# Fitting an antibody to a polar site on a cation transporter domain

A protein surface rich in amides and charged groups poses a chemical problem for a binder: water already satisfies these groups, so any that become buried need suitably placed new partners. The site studied here, on a cation transporter dimerization domain-containing protein from *Lactiplantibacillus*, was largely of this kind. The binder was an antibody Fv, and the target sequence may represent one domain of the full protein.

Target sequence: MQLINYSDPKVEKNYINTIQQIDGVNQVNAIDVQYSGSLVALSLVIAVSPRMTVAASFQLSERIEQVMRNQYGIIDTKVMFMPQT

Starting design: VH: DVQLQESGPSLVKPSQTLSLTCSVTGDSSSIFDWSWIRKFPGNRLEYMGFVDGEGNTDYNPSLKSRISITRDTSKNQYYLDLNSVTTEDTATYYCANGDLKYWGQGTLVTVSA VL: DIVLTQSPATLSVTPGNSVSLSCRASQSINSQLHWYQQKSHESPRLLIKYASQSLSGIPSRFSGSGSGTDFTLSINSVETEDFGMYFCQQSGSEPYTFGGGTKLEIK

Predicted complex (target, then binder):
């Protein structure tokens, strides 16, 4: 099965807008959408407060995953956090 | 949905300590730090500082020798103490979360002899 | 401290017309500029975060643009409920600072 690395820029903009509404997300610094058959894999780099704890960042990643699953049916979301500066 | 409300005296005499409480109700699970902001007569806003979930603080340098922000997580309350006030500290005081998205109603504190 | 200069100080507009409010920073803050509305006897209300990010519950007639030092809040087809004070706020450098505000009033 071959992954497709390119996605419609409009689709990526919609995902970014959705994610940026979530409390705790400052900015989406990077997004990569990959397709494997009917499955979608999403990789994100999210800017957050430098004061965010590890526990809070884990809860935020779960919330992002839940939102993307519920709104878009995306079940494979990987989130990397970086401090906002 | 989260709600913040300031409480404390509306009148403080010069040289005294201004003490305010921010009470938080509703779902604050996504909120990690808490800030105080004040608005002077004439619509000038000043960020005063914050306290985070581990008790760490950072204060506006203009206030650093006079300000203390503390918390009581068991009561979900956050406190502002401003020492040695003068009439120039007369302002409306707000508490807010760290991103300054959720604000209390504000409480006017007048410093007058 | 980063100085945010808002212009104009007062903006008179007839409802239905569009306006733009300016905020200029004394040094680059990238996109870390946020816009607030404050009506009489109310708390500030966040309208736009990080220069251009929309927020749920804020009318779509509000939009933001800019980066670096020059930022704009646009209000398309101003409604009577929009009159009041507008502030910009920066989070790019500590301490956070606010602009002096723009009063939007009925013409």
């Amino acid at each position: 099965m071959q992954l497709i690395n390119y996605s419609d820029p409009k689709v990526e903009k919609n995902y970014i807008n959705t994610i940026q509404q979530i409390d705790g997300v400052n900015q989406v610094n990077a997004i990569d959408v990959q397709y494997s058959g009917s499955l979608v894999a999403l990789s994100l780099v999210i800017a957050v407060s430098p004061r965010m704890t590890v526990a809070a960042s884990f809860q935020l990643s779960e919330r992002i995953e839940q939102v993307m699953r519920n709104q878009y049916g995306i079940i494979d979301t990987k989130v990397m956090f970086m401090p906002q500066t | 949905d989260v709600q913040l409300q300031e409480s404390g005296p509306s009148l403080v005499k010069p040289s005294q300590t201004l003490s305010l409480t921010c009470s938080v109700t509703g779902d604050s699970s996504s909120i990690f730090d808490w800030s105080w902001i004040r608005k002077f007569p004439g619509n000038r806003l000043e960020y005063m500082g914050f306290v985070d979930g581990e008790g760490n603080t950072d204060y506006n340098p203009s206030l650093k020798s006079r300000i203390s922000i503390t918390r009581d997580t068991s009561k979900n309350q956050y406190y502002l103490d401003l020492n040695s006030v003068t009439t120039e500290d007369t302002a409306t005081y707000y508490c807010a979360n760290g991103d300054l998205k959720y604000w209390g109603q504000g409480t006017l504190v007048t410093v007058s002899a | 401290d980063i100085v945010l200069t808002q212009s104009p100080a007062t903006l008179s507009v007839t409802p239905g017309n569009s306006v733009s409010l300016s905020c200029r920073a004394s040094q680059s803050i990238n996109s870390q500029l946020h816009w607030y509305q404050q009506k009489s006897h109310e708390s500030p209300r966040l309208l736009i975060k990080y220069a251009s990010q929309s927020l749920s519950g804020i009318p779509s007639r509000f939009s933001g643009s800019g980066s670096g030092t020059d930022f704009t809040l646009s209000i398309n087809s101003v409604e009577t409920e929009d009159f009041g004070m507008y502030f910009c706020q920066q989070s790019g450098s500590e301490p956070y600072t606010f602009g002096g505000g723009t009063k939007l009033e009925i013409k």

Numbering is sequential along each chain and follows no antibody convention. Binder residues are marked heavy or light, and all others belong to the target. All structures and binding outcomes were computed predictions, with no experimental measurement behind them.

In the starting model, heavy D33 and heavy F50 met target R51, heavy K101 and heavy Y102 engaged D23, and heavy F32 rested against M52 and A56. The light chain covered Q20, Q21, the strand from V25 to Q27, and Q84. Each variant was made from the best design so far, termed the baseline, and compared with it.

## 1. Light E94->P

Light E94, in CDR-L3, made only marginal contact with target R51 and was changed to proline. In silico, the variant's affinity fell far below that of the baseline. No binding pose could be assigned with confidence. Proline removed a negative charge near the arginine and restricted the loop backbone, and either effect may have contributed.

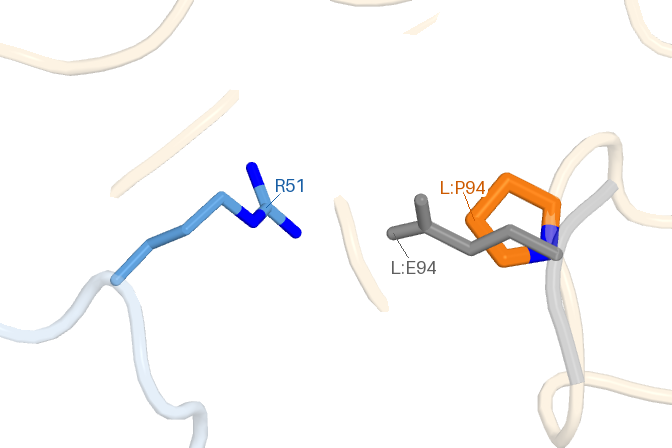
Light E94->P beside target R51, with the old side chain in gray, the new one in orange and the target in blue. Dashes in these pictures mark polar contacts in a single prediction; the discussion ignores those that don't recur across predictions.

## 2. Light Q32->L

Leucine replaced light Q32, a CDR-L1 residue that lay against target Q84. The variant was predicted to engage the target much less strongly than the baseline did. Its placement on the target was uncertain. Leucine has similar bulk to glutamine but no side-chain hydrogen bonding, which suggested that this position needed a polar group.

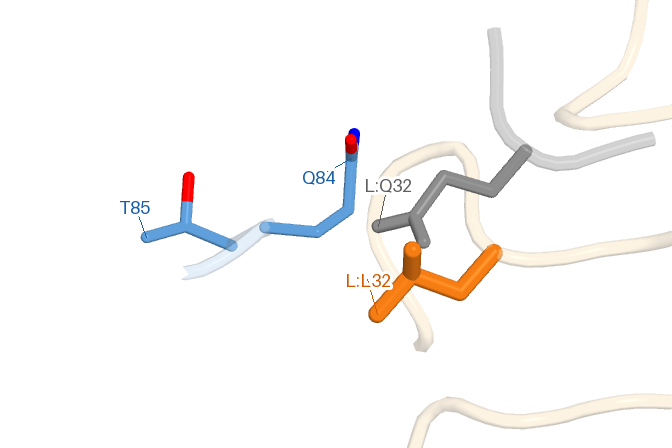
Light Q32->L with target Q84 and T85.

## 3. Light N30->G

Light N30 of CDR-L1, which grazed the terminal target residue T85, was reduced to glycine. In predicted binding, the variant was about the same as the baseline, and the change was not retained. Glycine made no persistent contact with the target, so the asparagine had apparently contributed little in this background.

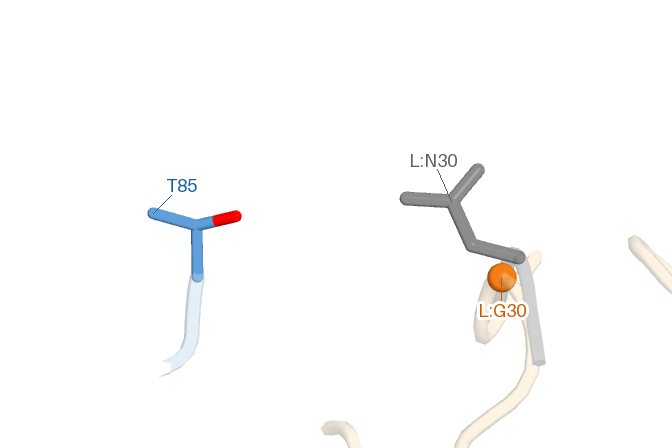
Light N30->G near target T85.

## 4. Heavy D33->Q

Heavy D33, in CDR-H1, formed a salt bridge with target R51 and was changed to glutamine. The variant's computed affinity declined relative to the baseline. The modelled complex was too uncertain for new contacts to be read. Glutamine can accept a hydrogen bond from arginine but offers no opposing charge, a likely reason for the decline.

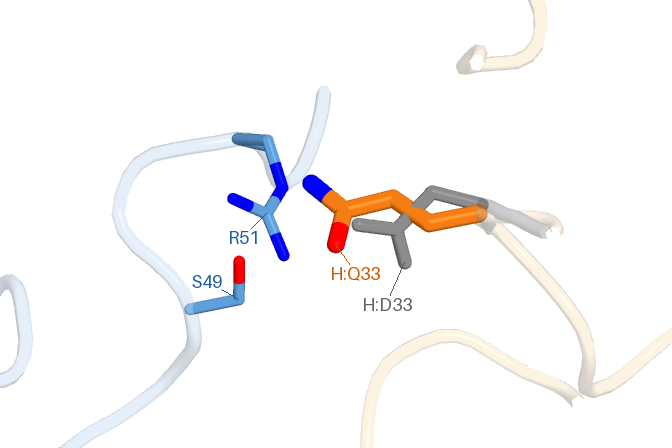
Heavy D33->Q laid onto the earlier design's pose, with target S49 and R51.

## 5. Light L55->Y

Tyrosine was introduced at light L55, a CDR-L2 residue that only brushed target Q21. The variant was modelled as engaging the target far less strongly than the baseline did. No reliable pose emerged. The flanking light S54 and light S56 both hydrogen-bonded to Q21 through their backbones, and a large ring between them may have disturbed that arrangement.

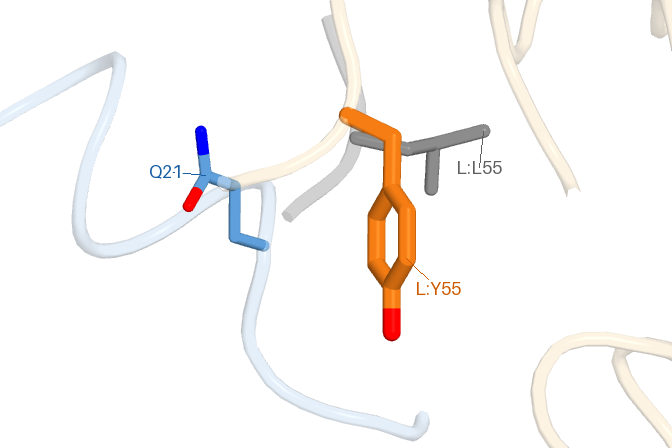
Light L55->Y beside target Q21.

## 6. Heavy D33->P

Heavy D33, the salt-bridge partner of target R51, was next changed to proline. This variant was predicted to be a much weaker binder than the baseline. Its bound geometry could not be established. The loss of charge was probably compounded by the constraint that proline placed on the CDR-H1 backbone.

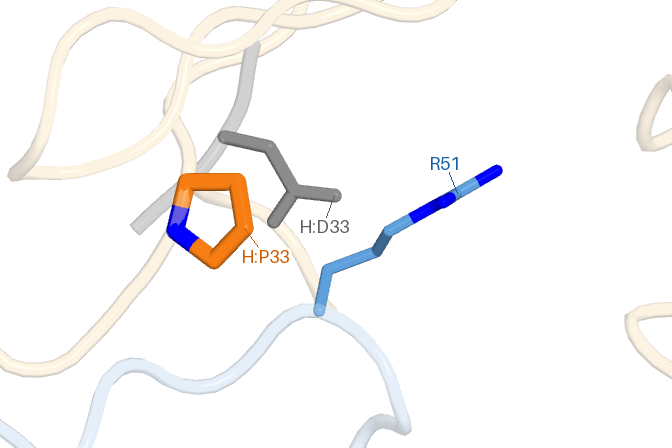
Heavy D33->P with target R51.

## 7. Light L55->F

Light L55, at the fringe of contact with target Q21, was changed to phenylalanine. In silico, affinity declined relative to the baseline.

The ring found no lasting target contact, and hydrogen bonds were lost between light Q53 and Q20 and between the light S54 backbone and Q21. Gains elsewhere did not compensate: heavy S30 met D23, heavy Y47 hydrogen-bonded to R51, and light Y96 lay against that arginine. Together with the tyrosine result, this suggested that aromatic bulk here unsettled the neighbouring CDR-L2 contacts.

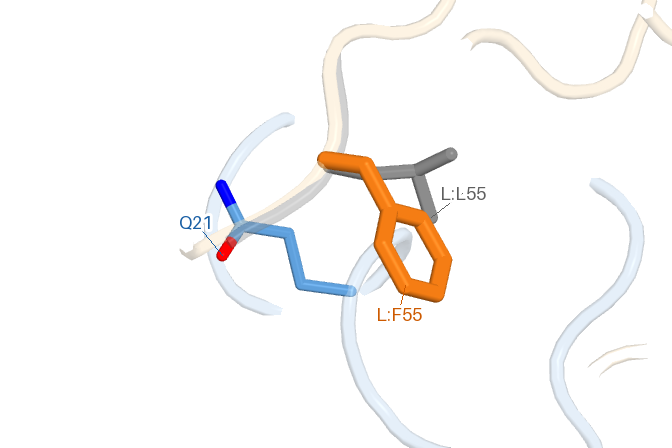
Light L55->F beside target Q21.

## 8. Heavy D33->N

Asparagine replaced heavy D33, turning the carboxylate paired with target R51 into an amide of nearly the same shape. The variant was predicted to engage the target far less strongly than the baseline did. It yielded no trustworthy pose. Because size was preserved, the result pointed to charge as the important property, in keeping with the glutamine and proline variants. Why glutamine cost less remained unclear.

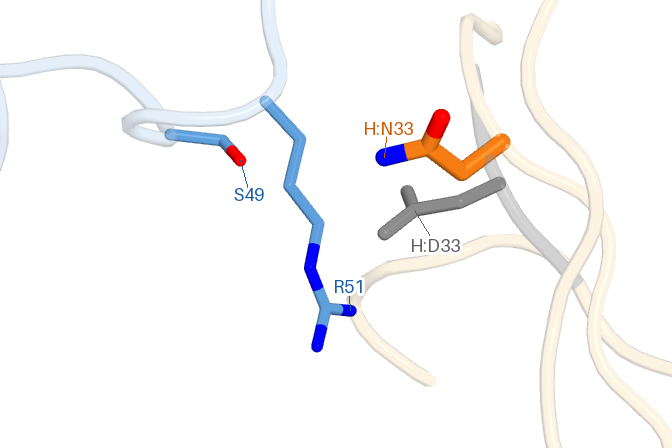
Heavy D33->N with target S49 and R51.

## 9. Heavy F50->W

Heavy F50, whose ring in CDR-H2 rested against target R51, was enlarged to tryptophan. The variant was a stronger predicted binder than the baseline, and the change was carried forward.

Tryptophan kept the contact with R51. Around it, heavy Y47 gained a hydrogen bond to the arginine, and heavy F32 extended its packing to S49 and R51. An indole offers a broader, more electron-rich face than a phenyl ring, which probably suited the positively charged guanidinium group and may have helped to position it among its other partners.

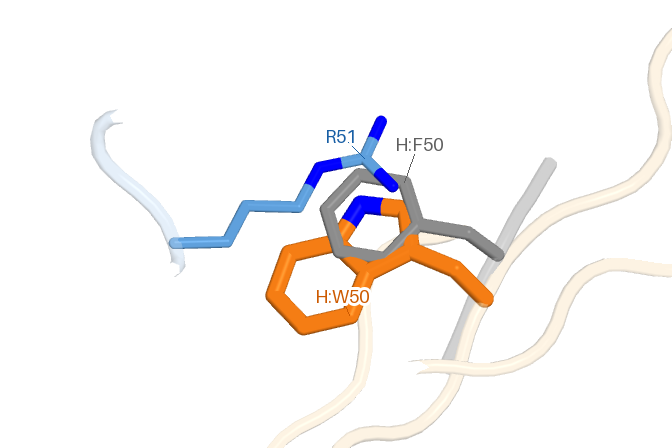
Heavy F50->W with target R51.

## 10. Heavy F32->D

Heavy F32 of CDR-H1, now in contact with target S49, R51, M52 and A56, was changed to aspartate. Computed affinity dropped far below that of the baseline. The variant could not be placed reliably on the target. Although R51 was nearby, a small, strongly hydrated carboxylate was presumably a poor substitute for a ring covering the nonpolar M52 and A56.

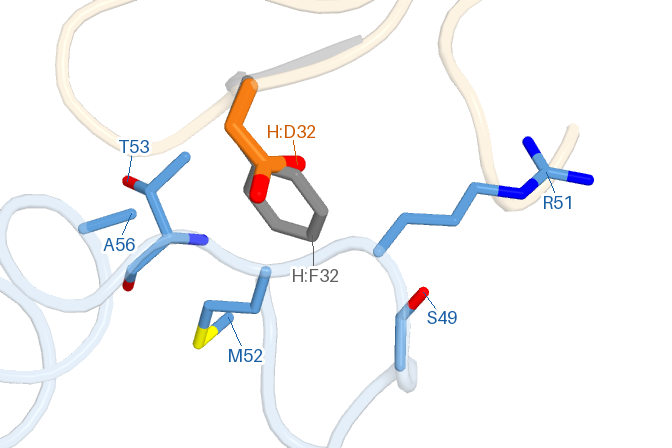
Heavy F32->D laid onto the earlier design's pose, with target S49, R51, M52, T53 and A56.

## 11. Light Q32->N

Light Q32, which in this baseline lay against target Q84 and hydrogen-bonded to the T85 backbone, was shortened to asparagine. The variant was predicted to engage the target more strongly than the baseline did, and the change was kept alongside heavy F50->W.

Asparagine retained the bond to T85 and formed a hydrogen bond with Q84. Light N30 also gained a bond to the T85 backbone, although heavy F32 lost contact with S49 and R51. The shorter side chain seemed to position its amide better, consistent with the need for polarity inferred from leucine.

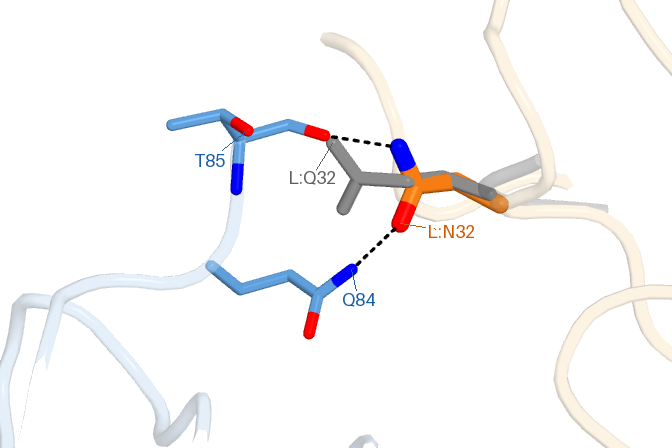
Light Q32->N with target Q84 and T85.

## 12. Light E94->T

Threonine replaced light E94, which by this stage formed a salt bridge with target R51. The variant was a weaker predicted binder than the baseline. Threonine held no stable contact with the target. Being short and neutral, it probably could neither reach the arginine nor balance its charge. The earlier loss with proline was therefore unlikely to reflect backbone strain alone.

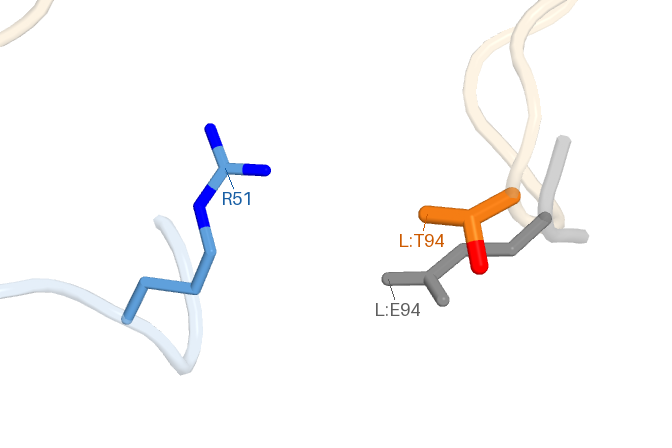
Light E94->T with target R51.

## 13. Light Y50->W

Light Y50, in CDR-L2, hydrogen-bonded to target N26 and lay against N26, Q27 and Q84. It was changed to tryptophan. In silico, affinity declined steeply relative to the baseline.

The indole touched N26 and Q84 and bonded to the N26 backbone, but no longer met Q27. Hydrogen bonds were lost from light N32 to Q84, light K49 to the V25 backbone and light Q53 to Q20, while heavy E54 gained one to T53. The larger ring probably crowded the strand and displaced neighbouring light-chain contacts.

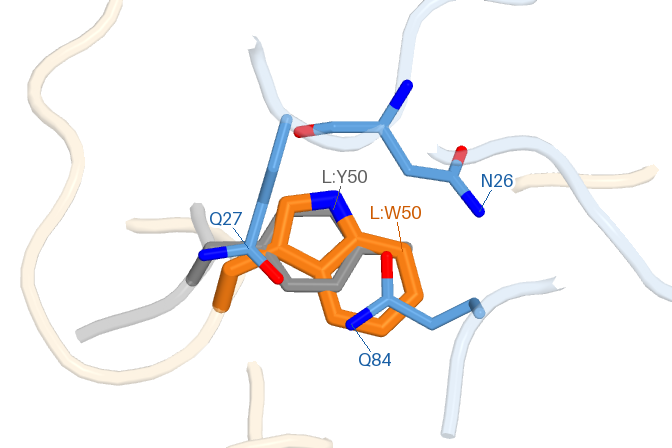
Light Y50->W with target N26, Q27 and Q84.

## 14. Light Y50->S

Serine was then placed at light Y50, removing the ring that spanned target N26, Q27 and Q84. The variant was predicted to engage the target about as strongly as the baseline did, and the change was not adopted.

Serine hydrogen-bonded to the N26 backbone. Light Q53 lost its bond to Q20, whereas heavy F32 reached L60 and heavy E54 bonded to T53. The ring thus appeared dispensable, although these gains may have offset its loss.

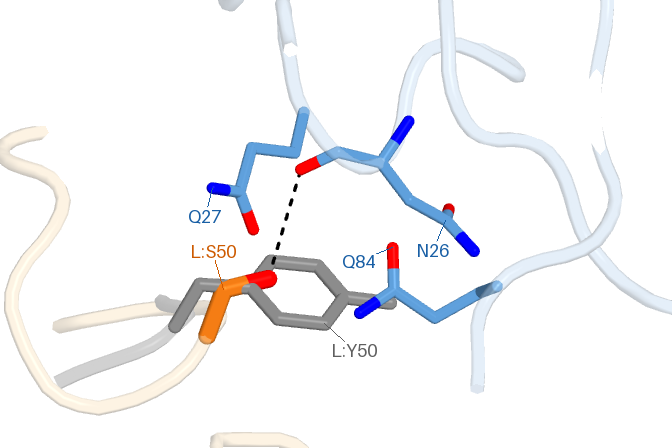
Light Y50->S with target N26, Q27 and Q84.

## 15. Light Y50->Q

Light Y50, still bonded to target N26 and touching Q27 and Q84, was changed to glutamine. The variant was predicted to be a stronger binder than the baseline, and it became the new baseline.

Glutamine simply rested against N26, without the tyrosine's hydrogen bond or wider packing, so the contacts did not explain the gain. A flexible polar side chain may have fitted this amide-rich surface with less crowding, which would accord with the tolerance of serine and the cost of tryptophan.

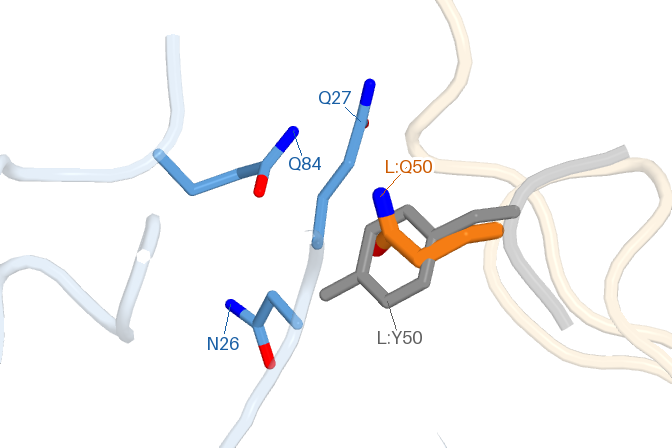
Light Y50->Q with target N26, Q27 and Q84.

## 16. Light E94->Y

Tyrosine replaced light E94, which remained salt-bridged to target R51. The variant's computed affinity fell far below that of the baseline, and the change was discarded.

Tyrosine made no sustained target contact, and R51 also lost its hydrogen bond with heavy Y47 and its packing against light Y96. As with proline and threonine, the missing charge was the likely cause, perhaps aggravated here by a bulky ring disturbing the arginine's other partners.

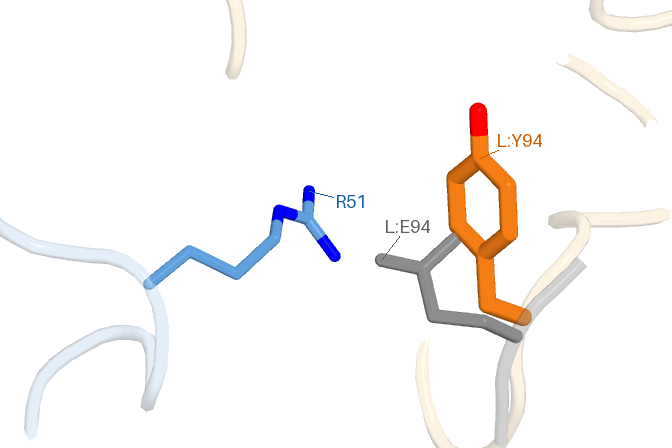
Light E94->Y with target R51.

## The resulting design and the preferences of the site

The best design overall was variant 15, carrying heavy F50->W / light Q32->N / light Y50->Q. Its predicted binding was far better than that of the starting design, and its interface was modelled with confidence.

Final design: VH: DVQLQESGPSLVKPSQTLSLTCSVTGDSSSIFDWSWIRKFPGNRLEYMGWVDGEGNTDYNPSLKSRISITRDTSKNQYYLDLNSVTTEDTATYYCANGDLKYWGQGTLVTVSA VL: DIVLTQSPATLSVTPGNSVSLSCRASQSINSNLHWYQQKSHESPRLLIKQASQSLSGIPSRFSGSGSGTDFTLSINSVETEDFGMYFCQQSGSEPYTFGGGTKLEIK

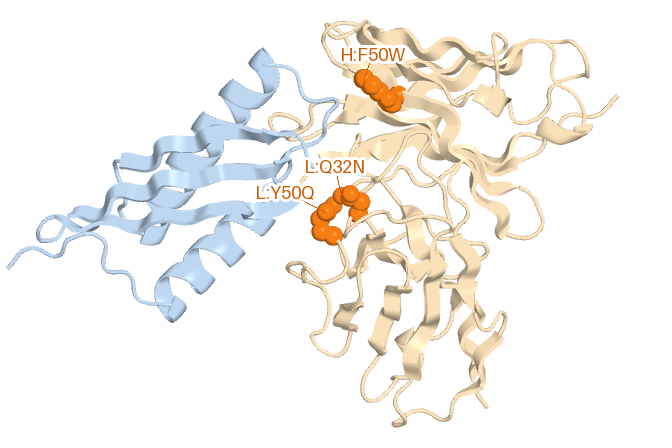
The whole final complex, with the target in pale blue, the binder in pale orange and the side chains that differ from the start as orange spheres.

Above all, the predictions favoured surrounding target R51 with negative charge and aromatic surface: aspartate at heavy 33, glutamate at light 94 and tryptophan at heavy 50, supported by hydrogen bonds from heavy Y47 and light Y96. Next to this cluster, they favoured keeping the nonpolar heavy F32 over M52 and A56.

On the polar side of the site, the preferred side chains were amides, with asparagine at light 32 bonding to Q84 and the T85 backbone, and glutamine at light 50 against N26. The final model also paired heavy S30, K101 and Y102 with target D23, heavy E54 with T53, and light K49, Q53, S54 and S56 with the target stretch from Q20 to N26. These binder positions were not varied, so their preferences remained untested.

The predictions argued against neutralising either acidic partner of R51 or replacing it with proline, and against aspartate at heavy 32, leucine at light 32 and tryptophan at light 50. They also disfavoured aromatic rings at light 55, where leucine was preferred even though it scarcely met the target.